Changing a minibinder against a STAS domain-containing protein

An arginine stood out at the binding site, caught between a binder glutamate of opposite charge and a binder arginine of like charge. It belonged to our target, a STAS domain-containing protein from Alphaproteobacteria, and sat on a largely helical surface.

The target: MGMKSDMAATVSLPPVLDITAAAPLAADLMAARGKDVSVDGSKVEKIGAQCIQVLLSAVATWVNDGMEFELARPSPVLVERLGIAGLEPANFSARNA

The starting minibinder, of 89 residues: SLEEAEEALSKLLGPDGPSAPPIAIRVARVLLNFLKNLKKLGRLTKEEVEDIKAAYEFVKSILEKKANEEHRKEYTPIMEEIEKILREA

Computed backbone of the complex, before any changes:
């Protein structure tokens, strides 16, 4: 029923998304550029401003490319941290994120 | 490292990205929300401040390089509020 996962990329977020994780995360997202991407947030235990910046930048890049982006299965901690920033998981969706 | 993070973010936001200033302004609003809400909650630690500062400096660099006058009018009050909180932290 849904879109083919074999035509899309998956990026799994590590448990700790501090400033040291920002570059590897950006690199993983850049490697998936040009494909629809699902970002799995289920393991996240900590996320900082730099990594949120990477995710917002990535969503904007995918929107500009005309490709789908989703934040899938955000952990309760991830949802709480986004809320502190004034965001919600829907802000990380394709087309209008 | 901070240098590696800035380089990777430059590729995503990039000086060549057509939407860089509007996205950077969006990020600036997010950083301001972080600062205000963490401070209100008593959770604005030195670690949080350093993380937000790094993100702020990158956003500032993008806006200085790419923003037009209309963008500047929009982001200036946001950046002033951020800097005020960072001075007090």
């Amino acid at each position: 029923m849904g879109m083919k996962s074999d035509m899309a990329a998956t990026v799994s977020l590590p448990p700790v998304l501090d400033i040291t994780a920002a570059a590897p995360l950006a690199a993983d997202l850049m490697a998936a550029r040009g494909k629809d991407v699902s970002v799995d947030g289920s393991k996240v235990e900590k996320i900082g401003a730099q990594c949120i910046q990477v995710l917002l930048s990535a969503v904007a890049t995918w929107v500009n490319d005309g490709m789908e982006f989703e934040l899938a299965r955000p952990s309760p901690v991830l949802v709480e941290r986004l809320g502190i920033a004034g965001l919600e998981p829907a802000n990380f969706s394709a087309r209008n994120a | 490292s901070l240098e590696e993070a800035e380089e990777a973010l430059s590729k995503l936001l990039g000086p060549d990205g057509p939407s860089a200033p509007p996205i950077a302004i969006r990020v600036a609003r997010v950083l301001l929300n972080f600062l205000k809400n963490l401070k209100k909650l008593g959770r604005l630690t030195k670690e949080e401040v350093e993380d937000i500062k790094a993100a702020y400096e990158f956003v500032k660099s993008i806006l200085e390089k790419k923003a037009n006058e209309e963008h500047r009018k929009e982001y200036t009050p946001i950046m002033e509020e951020i800097e005020k909180i960072l001075r007090e932290a």

Every structure and binding effect described here was computed, not measured. Each variant was made from the best design so far, called the template, and compared with it.

1. We began with L41P in binder helix 2, where the leucine had no steady contact with the target. The variant scored below the template. Proline found no partner either, and binder Arg43 lost its salt bridge to target Glu80. Lacking a backbone amide hydrogen, proline may have disturbed the helix and the loop after it.

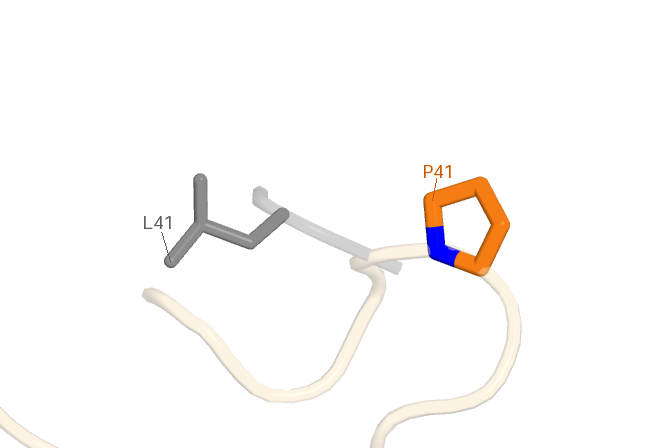
L41P with the old binder overlaid on the new pose, old side chain gray and new orange, and no target residue (otherwise blue) near enough to draw. Dashes in these pictures mark polar contacts in a single prediction; a bond that most other predictions lack is treated as absent in the text.

2. A55I, in helix 3, replaced an alanine that rested against target Ala49 and Gln50. Predicted affinity decreased sharply. The complex could not be modelled reliably, so there were no new contacts to read. A side chain branching so close to the backbone probably did not fit.

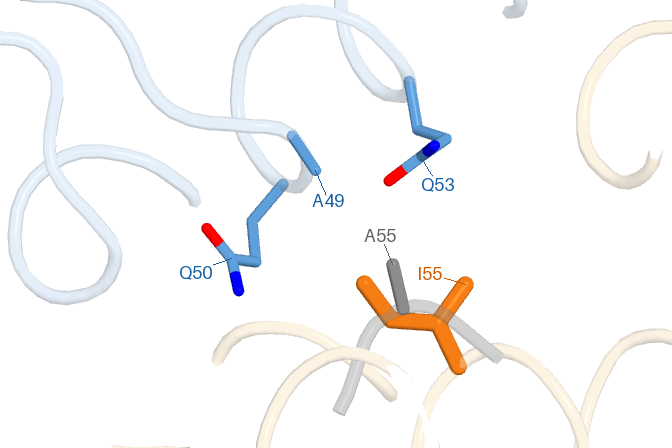
A55I with target Ala49, Gln50 and Gln53.

3. L13H changed a helix 1 leucine that touched target Ser57. It was predicted to be harmless. Histidine kept that contact, although binder Pro18 left target Asn64, suggesting that this position could accept a more polar residue.

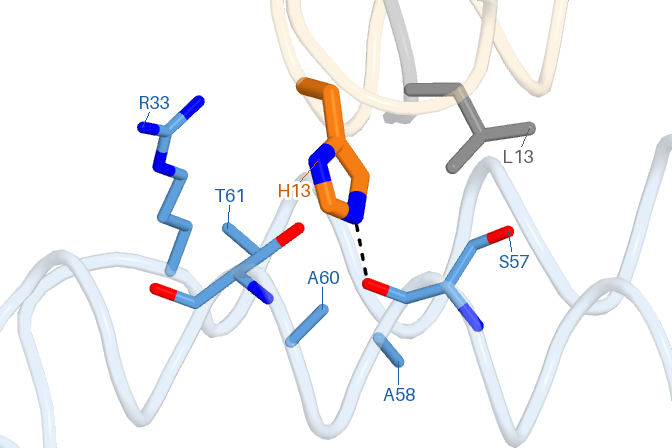
L13H near target Ser57, Ala60 and Thr61.

4. N33M replaced a helix 2 asparagine that lay against target Ala85 and hydrogen-bonded to its backbone. The variant scored level with the template. Methionine kept the packing without the bond, while binder Phe34 reached target Arg81 and binder Asn37 packed against target Ile84. The added packing may have offset the loss.

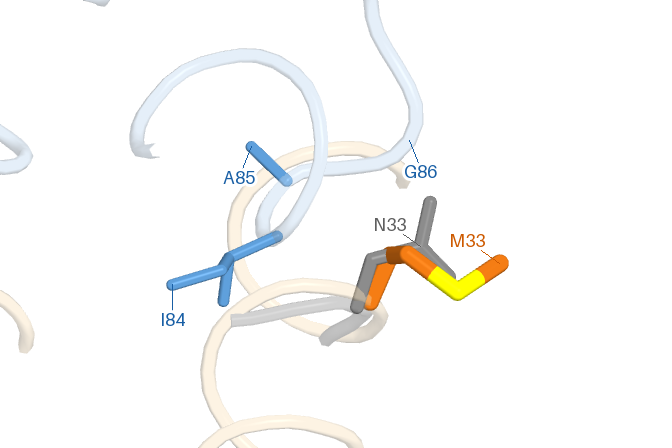
N33M beside target Ile84, Ala85 and Gly86.

5. D51L, A55N and V59L came together in helix 3. Asp51 had touched target Gly48 and Ala49, bonding to the latter's backbone; Ala55 had met target Ala49 and Gln50; Val59 had grazed target Gln53. The modelled interaction got weaker. Leu51 had no steady contact, Asn55 kept only Gln50, and Leu59 remained marginal. Losing the aspartate's hydrogen bond was a plausible cause, though no change was isolated.

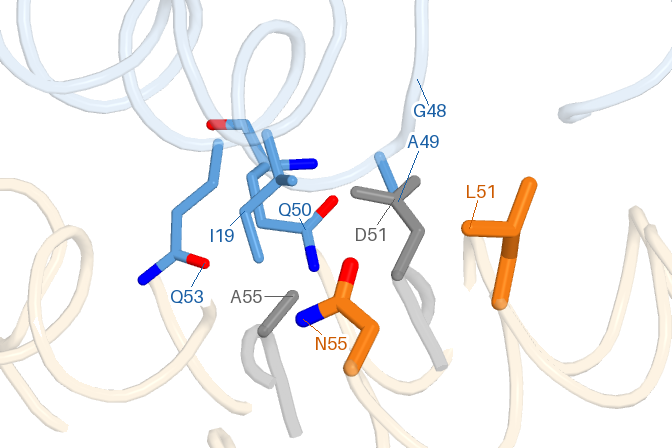
A55N and D51L with target Gly48, Ala49 and Gln50.

6. K11F put an aromatic ring in helix 1, where lysine had leaned on target Met30. Predicted affinity hardly moved. Phenylalanine touched the same methionine, perhaps offering little beyond what the lysine's hydrocarbon stem had supplied.

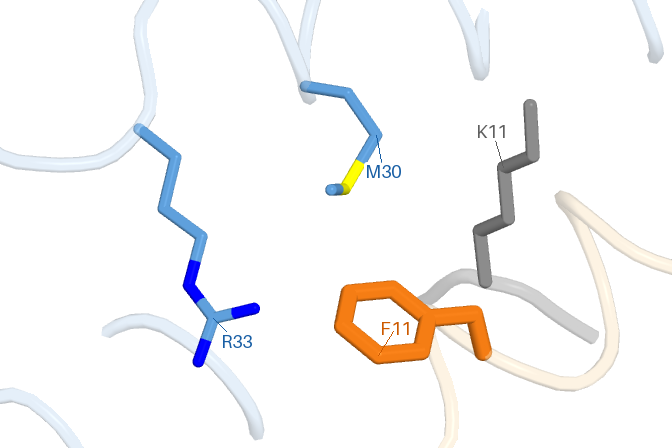
K11F with target Met30 and Arg33.

7. E4L removed a charge from helix 1, at a glutamate that only brushed target Ala23. The score was essentially unchanged. Leucine also just brushed it, apparently too far out to bury much surface.

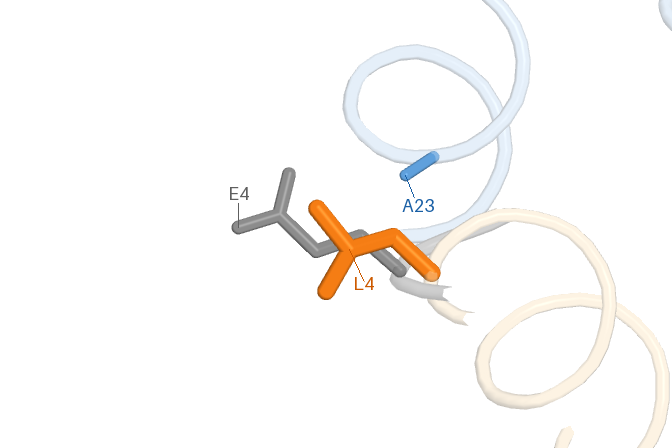
E4L near target Ala23.

8. Next came K11N, L12Y and L38Y. Lys11 had touched target Met30, and Leu38 target Ile84. Leu12 had nestled among target Ala26, Met30 and Ser57, its backbone bonding to Thr61. This variant was inferior by the score. Tyr38 kept Ile84 and added a hydrogen bond to target Arg81, but Asn11 lost contact and Tyr12 touched only Thr61. Looser packing along helix 1 probably outweighed the new bond.

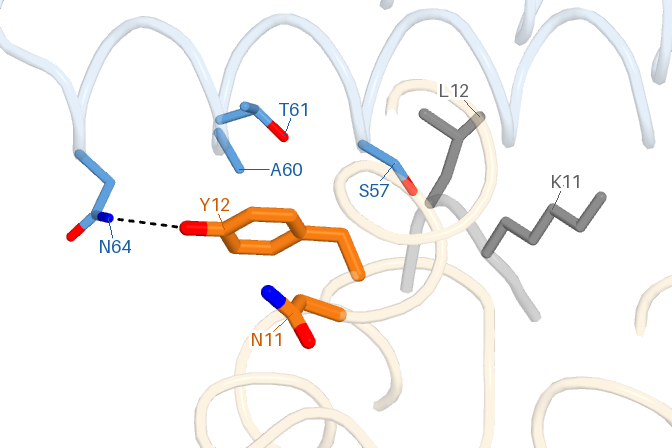
L12Y and K11N near target Ser57, Thr61 and Asn64, with the old binder overlaid on the new pose.

9. L12I swapped that same leucine, seated among target Ala26, Met30 and Ser57, for its isomer. The modelled interaction stayed about as strong. Isoleucine gave up Ser57 but kept the other two and the backbone bond to target Thr61, so a similarly sized aliphatic group seemed sufficient.

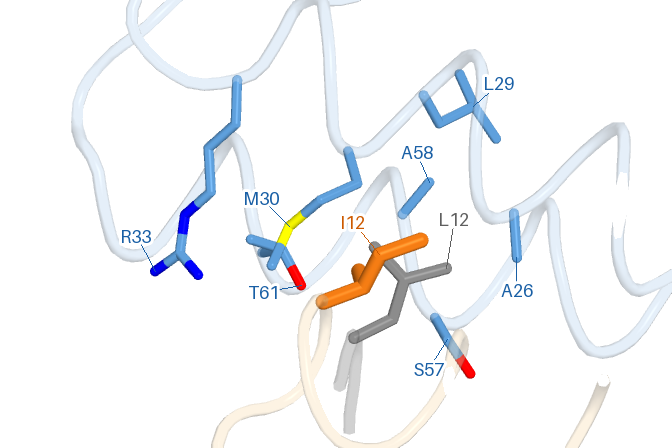
L12I among target Ala26, Met30, Ser57 and Thr61.

10. I52W enlarged a binder isoleucine in helix 3 that scarcely reached target Ala49. It scored far below the template. Tryptophan packed against Ala49 and the target's own Ile52, but binder Phe34 lost Ala49 and binder Asn33 lost its packing with target Ala85. The big ring likely made its contacts by crowding helix 2.

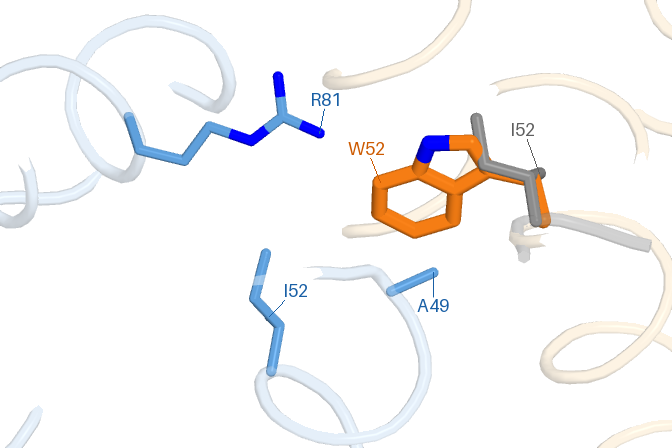
I52W with target Ala49, Ile52 and Arg81.

11. N37Y replaced a helix 2 asparagine that hydrogen-bonded to the backbone of target Ile84. The change was predicted to be harmful. Tyrosine lay against Ile84 without the bond, binder Leu38 lost its hold on Ile84, and the salt bridge to target Glu80 disappeared. A compact amide seemed better suited to this exposed backbone.

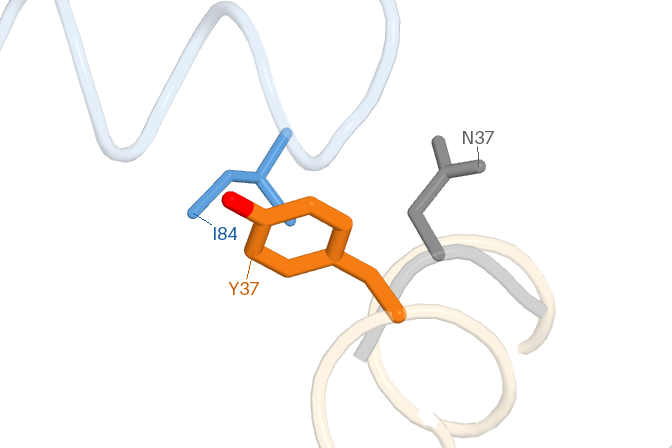
N37Y beside target Ile84.

12. V27K, E47A and A55L spanned helices 2 and 3. Val27 had touched target Gln53 and Leu56, Glu47 had formed a salt bridge with target Lys46, and Ala55 had met target Ala49 and Gln50. Predicted affinity decreased. Lys27 bonded to target Gln53 and Ser57 but left Leu56, and the salt bridge vanished. Leu55 kept its partners, yet binder Asp51 lost its bond to Ala49. Any of these losses could have contributed.

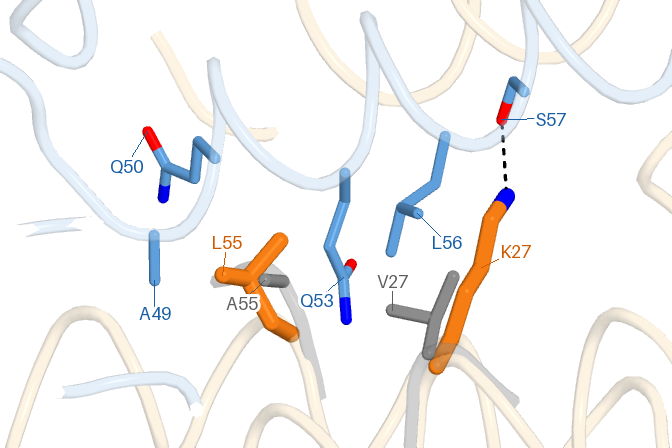
A55L and V27K with target Ala49, Gln50, Gln53 and Leu56.

13. A5D, A54K and F58L altered helices 1 and 3. Ala5 had skimmed target Ala22 and Ala23, Ala54 had rested on target Gln50, and Phe58 had grazed target Gln53. The variant scored above the template and replaced it, carrying all three changes forward. Asp5 packed against target Ala23, Pro24 and Ala27, Lys54 reached target Ile19, and Leu58 stayed peripheral. Binder Leu9 also gained target Ala22 and Ala23. Broader coverage of this nonpolar patch may have helped, but no single change could be credited.

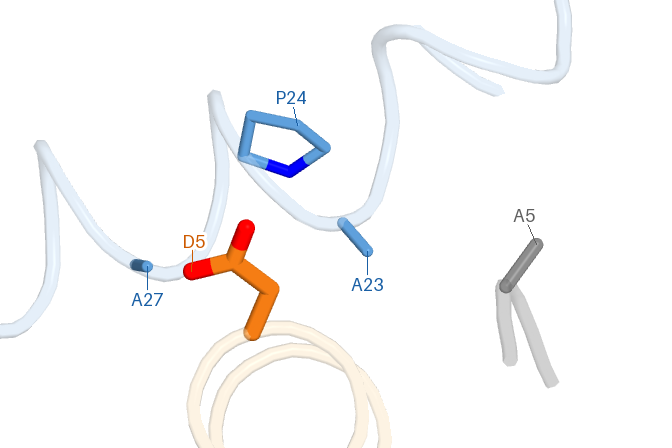
A5D with target Ala23, Pro24 and Ala27, the old binder overlaid on the new pose.

14. E6Y, V30Y and K54L changed one residue in each of helices 1, 2 and 3. Glu6 had brushed target Ala23, Val30 had touched target Leu87, and Lys54 target Ile19. The modelled interaction got much weaker. Tyr6 had no steady partner and Leu54 kept Ile19. Tyr30 spread across target Ala49, Ile52, Leu56, Ala85 and Leu87, bonding to the Ala49 backbone, while binder Asp5 lost target Ala23 and Pro24. Central bulk may have shifted the binder, though the contacts did not settle the cause.

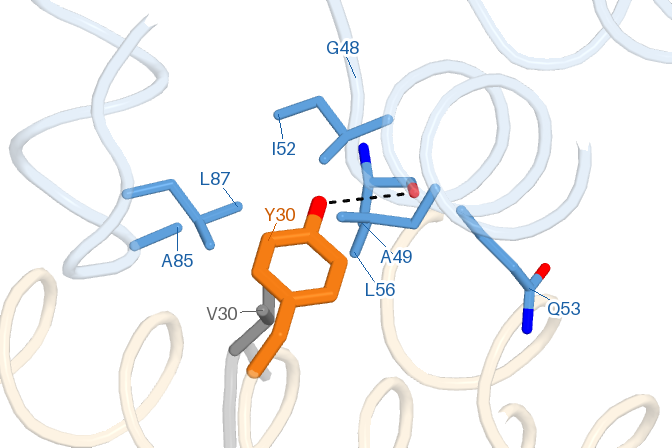
V30Y among target Ala49, Ile52, Leu56 and Leu87.

15. D5Y, V30M and F34A followed. Asp5 had touched target Ala23, Pro24 and Ala27, and Val30 target Leu87. Phe34, in helix 2, had spanned target Ala49, Ile52, Ile84 and Ala85. The combination was inferior by the score. Tyr5 moved to target Ala22, Gln50, Gln53 and Val54, and Met30 added Ile52 and Ala85, but Ala34 retained only Ala85. The gains probably failed to make up for the missing phenyl ring.

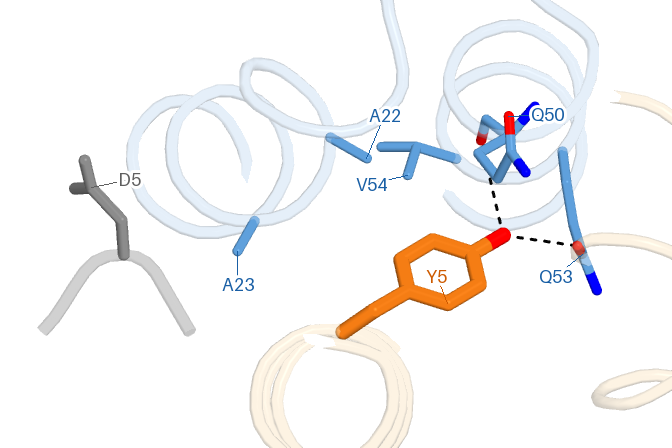
D5Y near target Ala22, Gln50, Gln53 and Val54, with the old binder overlaid on the new pose.

16. A8I enlarged a helix 1 alanine lying against target Ala26, Ala27 and Met30. Predicted affinity decreased. Isoleucine traded Met30 for target Ala23, while binder Asp5 lost target Pro24 and binder Leu9 lost Ala26. With these neighbours, the extra bulk seemed to hinder close helix packing.

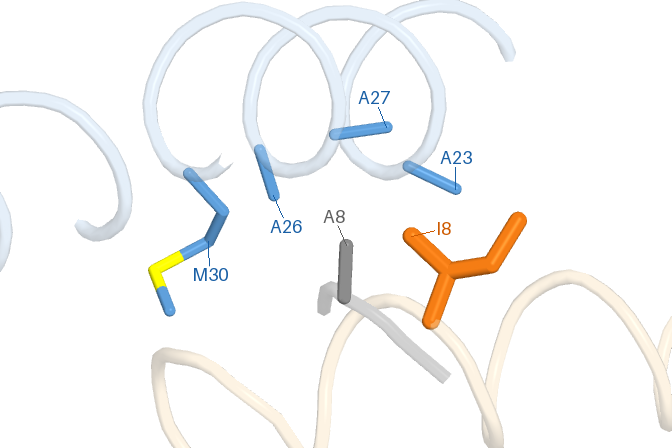
A8I with target Ala23, Ala26, Ala27 and Met30.

17. V27I added one carbon to a helix 2 valine that, in this template, touched only target Gln53. The change was predicted to be helpful, and the variant became the template. Isoleucine kept Gln53 and reached target Leu56, as did binder Val30. The longer side chain likely filled a small hydrophobic gap beside the leucine, a contact that lysine had lost earlier.

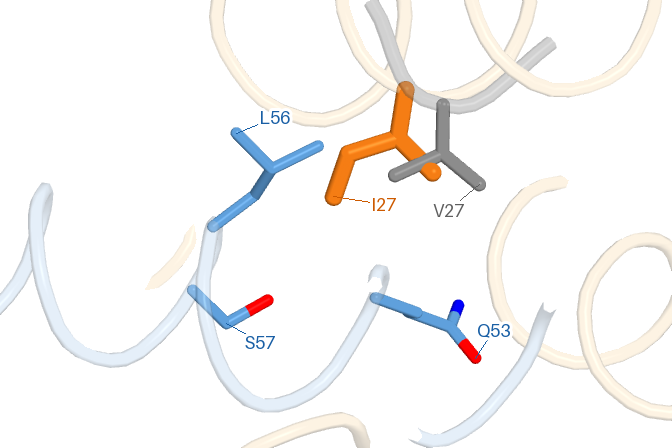
V27I with target Gln53, Leu56 and Ser57.

18. A8I was tried on the new template, where the alanine touched target Ala26 and Ala27. The variant scored far below it. Isoleucine held only Ala26, binder Asp5 lost target Pro24, and binder Leu9 shifted from target Ala23 to Val54. Helix 1 appeared to have been pushed out of its seat.

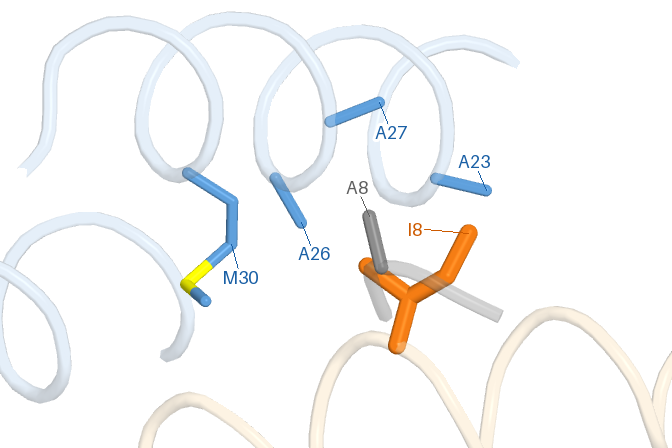
A8I beside target Ala23, Ala26, Ala27 and Met30.

19. A8I was then combined with L9R and L35A. Ala8 had touched target Ala26 and Ala27, Leu9 had covered target Ala22, Ala23 and Ala26, and Leu35 in helix 2 had no steady target contact. Predicted affinity was about unchanged, and the template stayed. Ile8 kept both partners, Arg9 merely grazed target Gln50 and Gln53, and Ala35 remained out of contact. The accompanying changes may have made room for isoleucine, but the contacts did not explain why losing the leucine's packing cost so little.

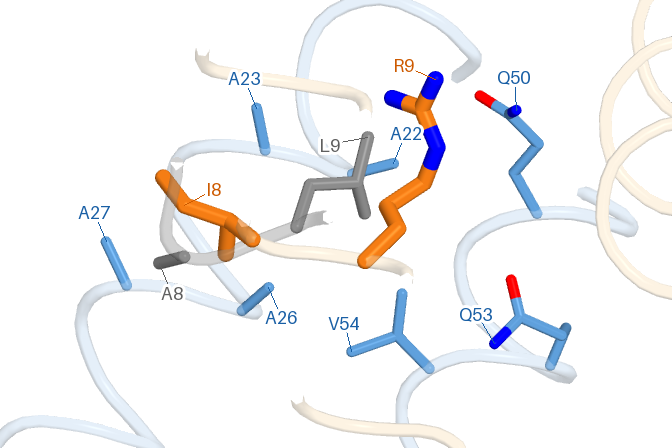
L9R and A8I with target Ala22, Ala26, Ala27 and Gln53.

The best design overall was variant 17, which carried A5D, V27I, A54K and F58L and scored far above the start.

Its sequence: SLEEDEEALSKLLGPDGPSAPPIAIRIARVLLNFLKNLKKLGRLTKEEVEDIKKAYELVKSILEKKANEEHRKEYTPIMEEIEKILREA

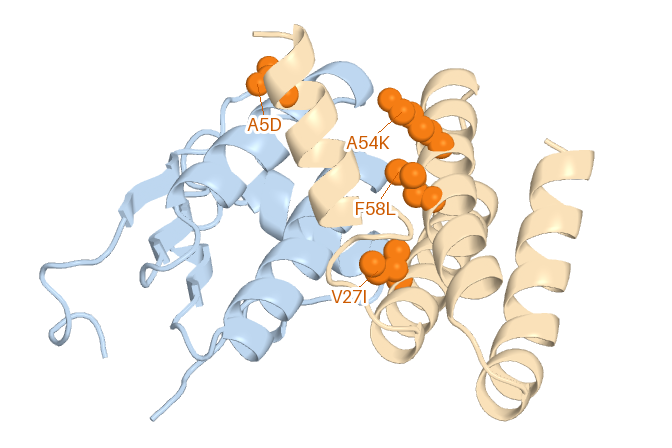
The final complex, with the target pale blue, the binder pale orange and the side chains changed from the start as orange spheres.

So what did this target want from a binder? The predictions favored a fitted hydrophobic centre on helix 2: Ile27 and Val30 against target Leu56, and an aromatic Phe34 reaching target Ala49, Ile52, Ile84 and Ala85. Around it, they favored keeping short polar side chains, Asn37 and Asp51, bonded to the target's backbone, along with salt bridges from binder Arg43 and Glu47 to target Glu80 and Lys46. On helix 1 they favored alanine at position 8 and leucine or isoleucine at 12, while Asp5, Lys54 and Leu58 were supported only as a set. Binder positions 4, 11, 13 and 33 tolerated the single changes tried.

The predictions argued against proline at binder position 41 and against added bulk at 37, 52 and 55, at 8 when changed alone, and possibly at 30. A larger side chain often made contacts of its own while its neighbours lost theirs.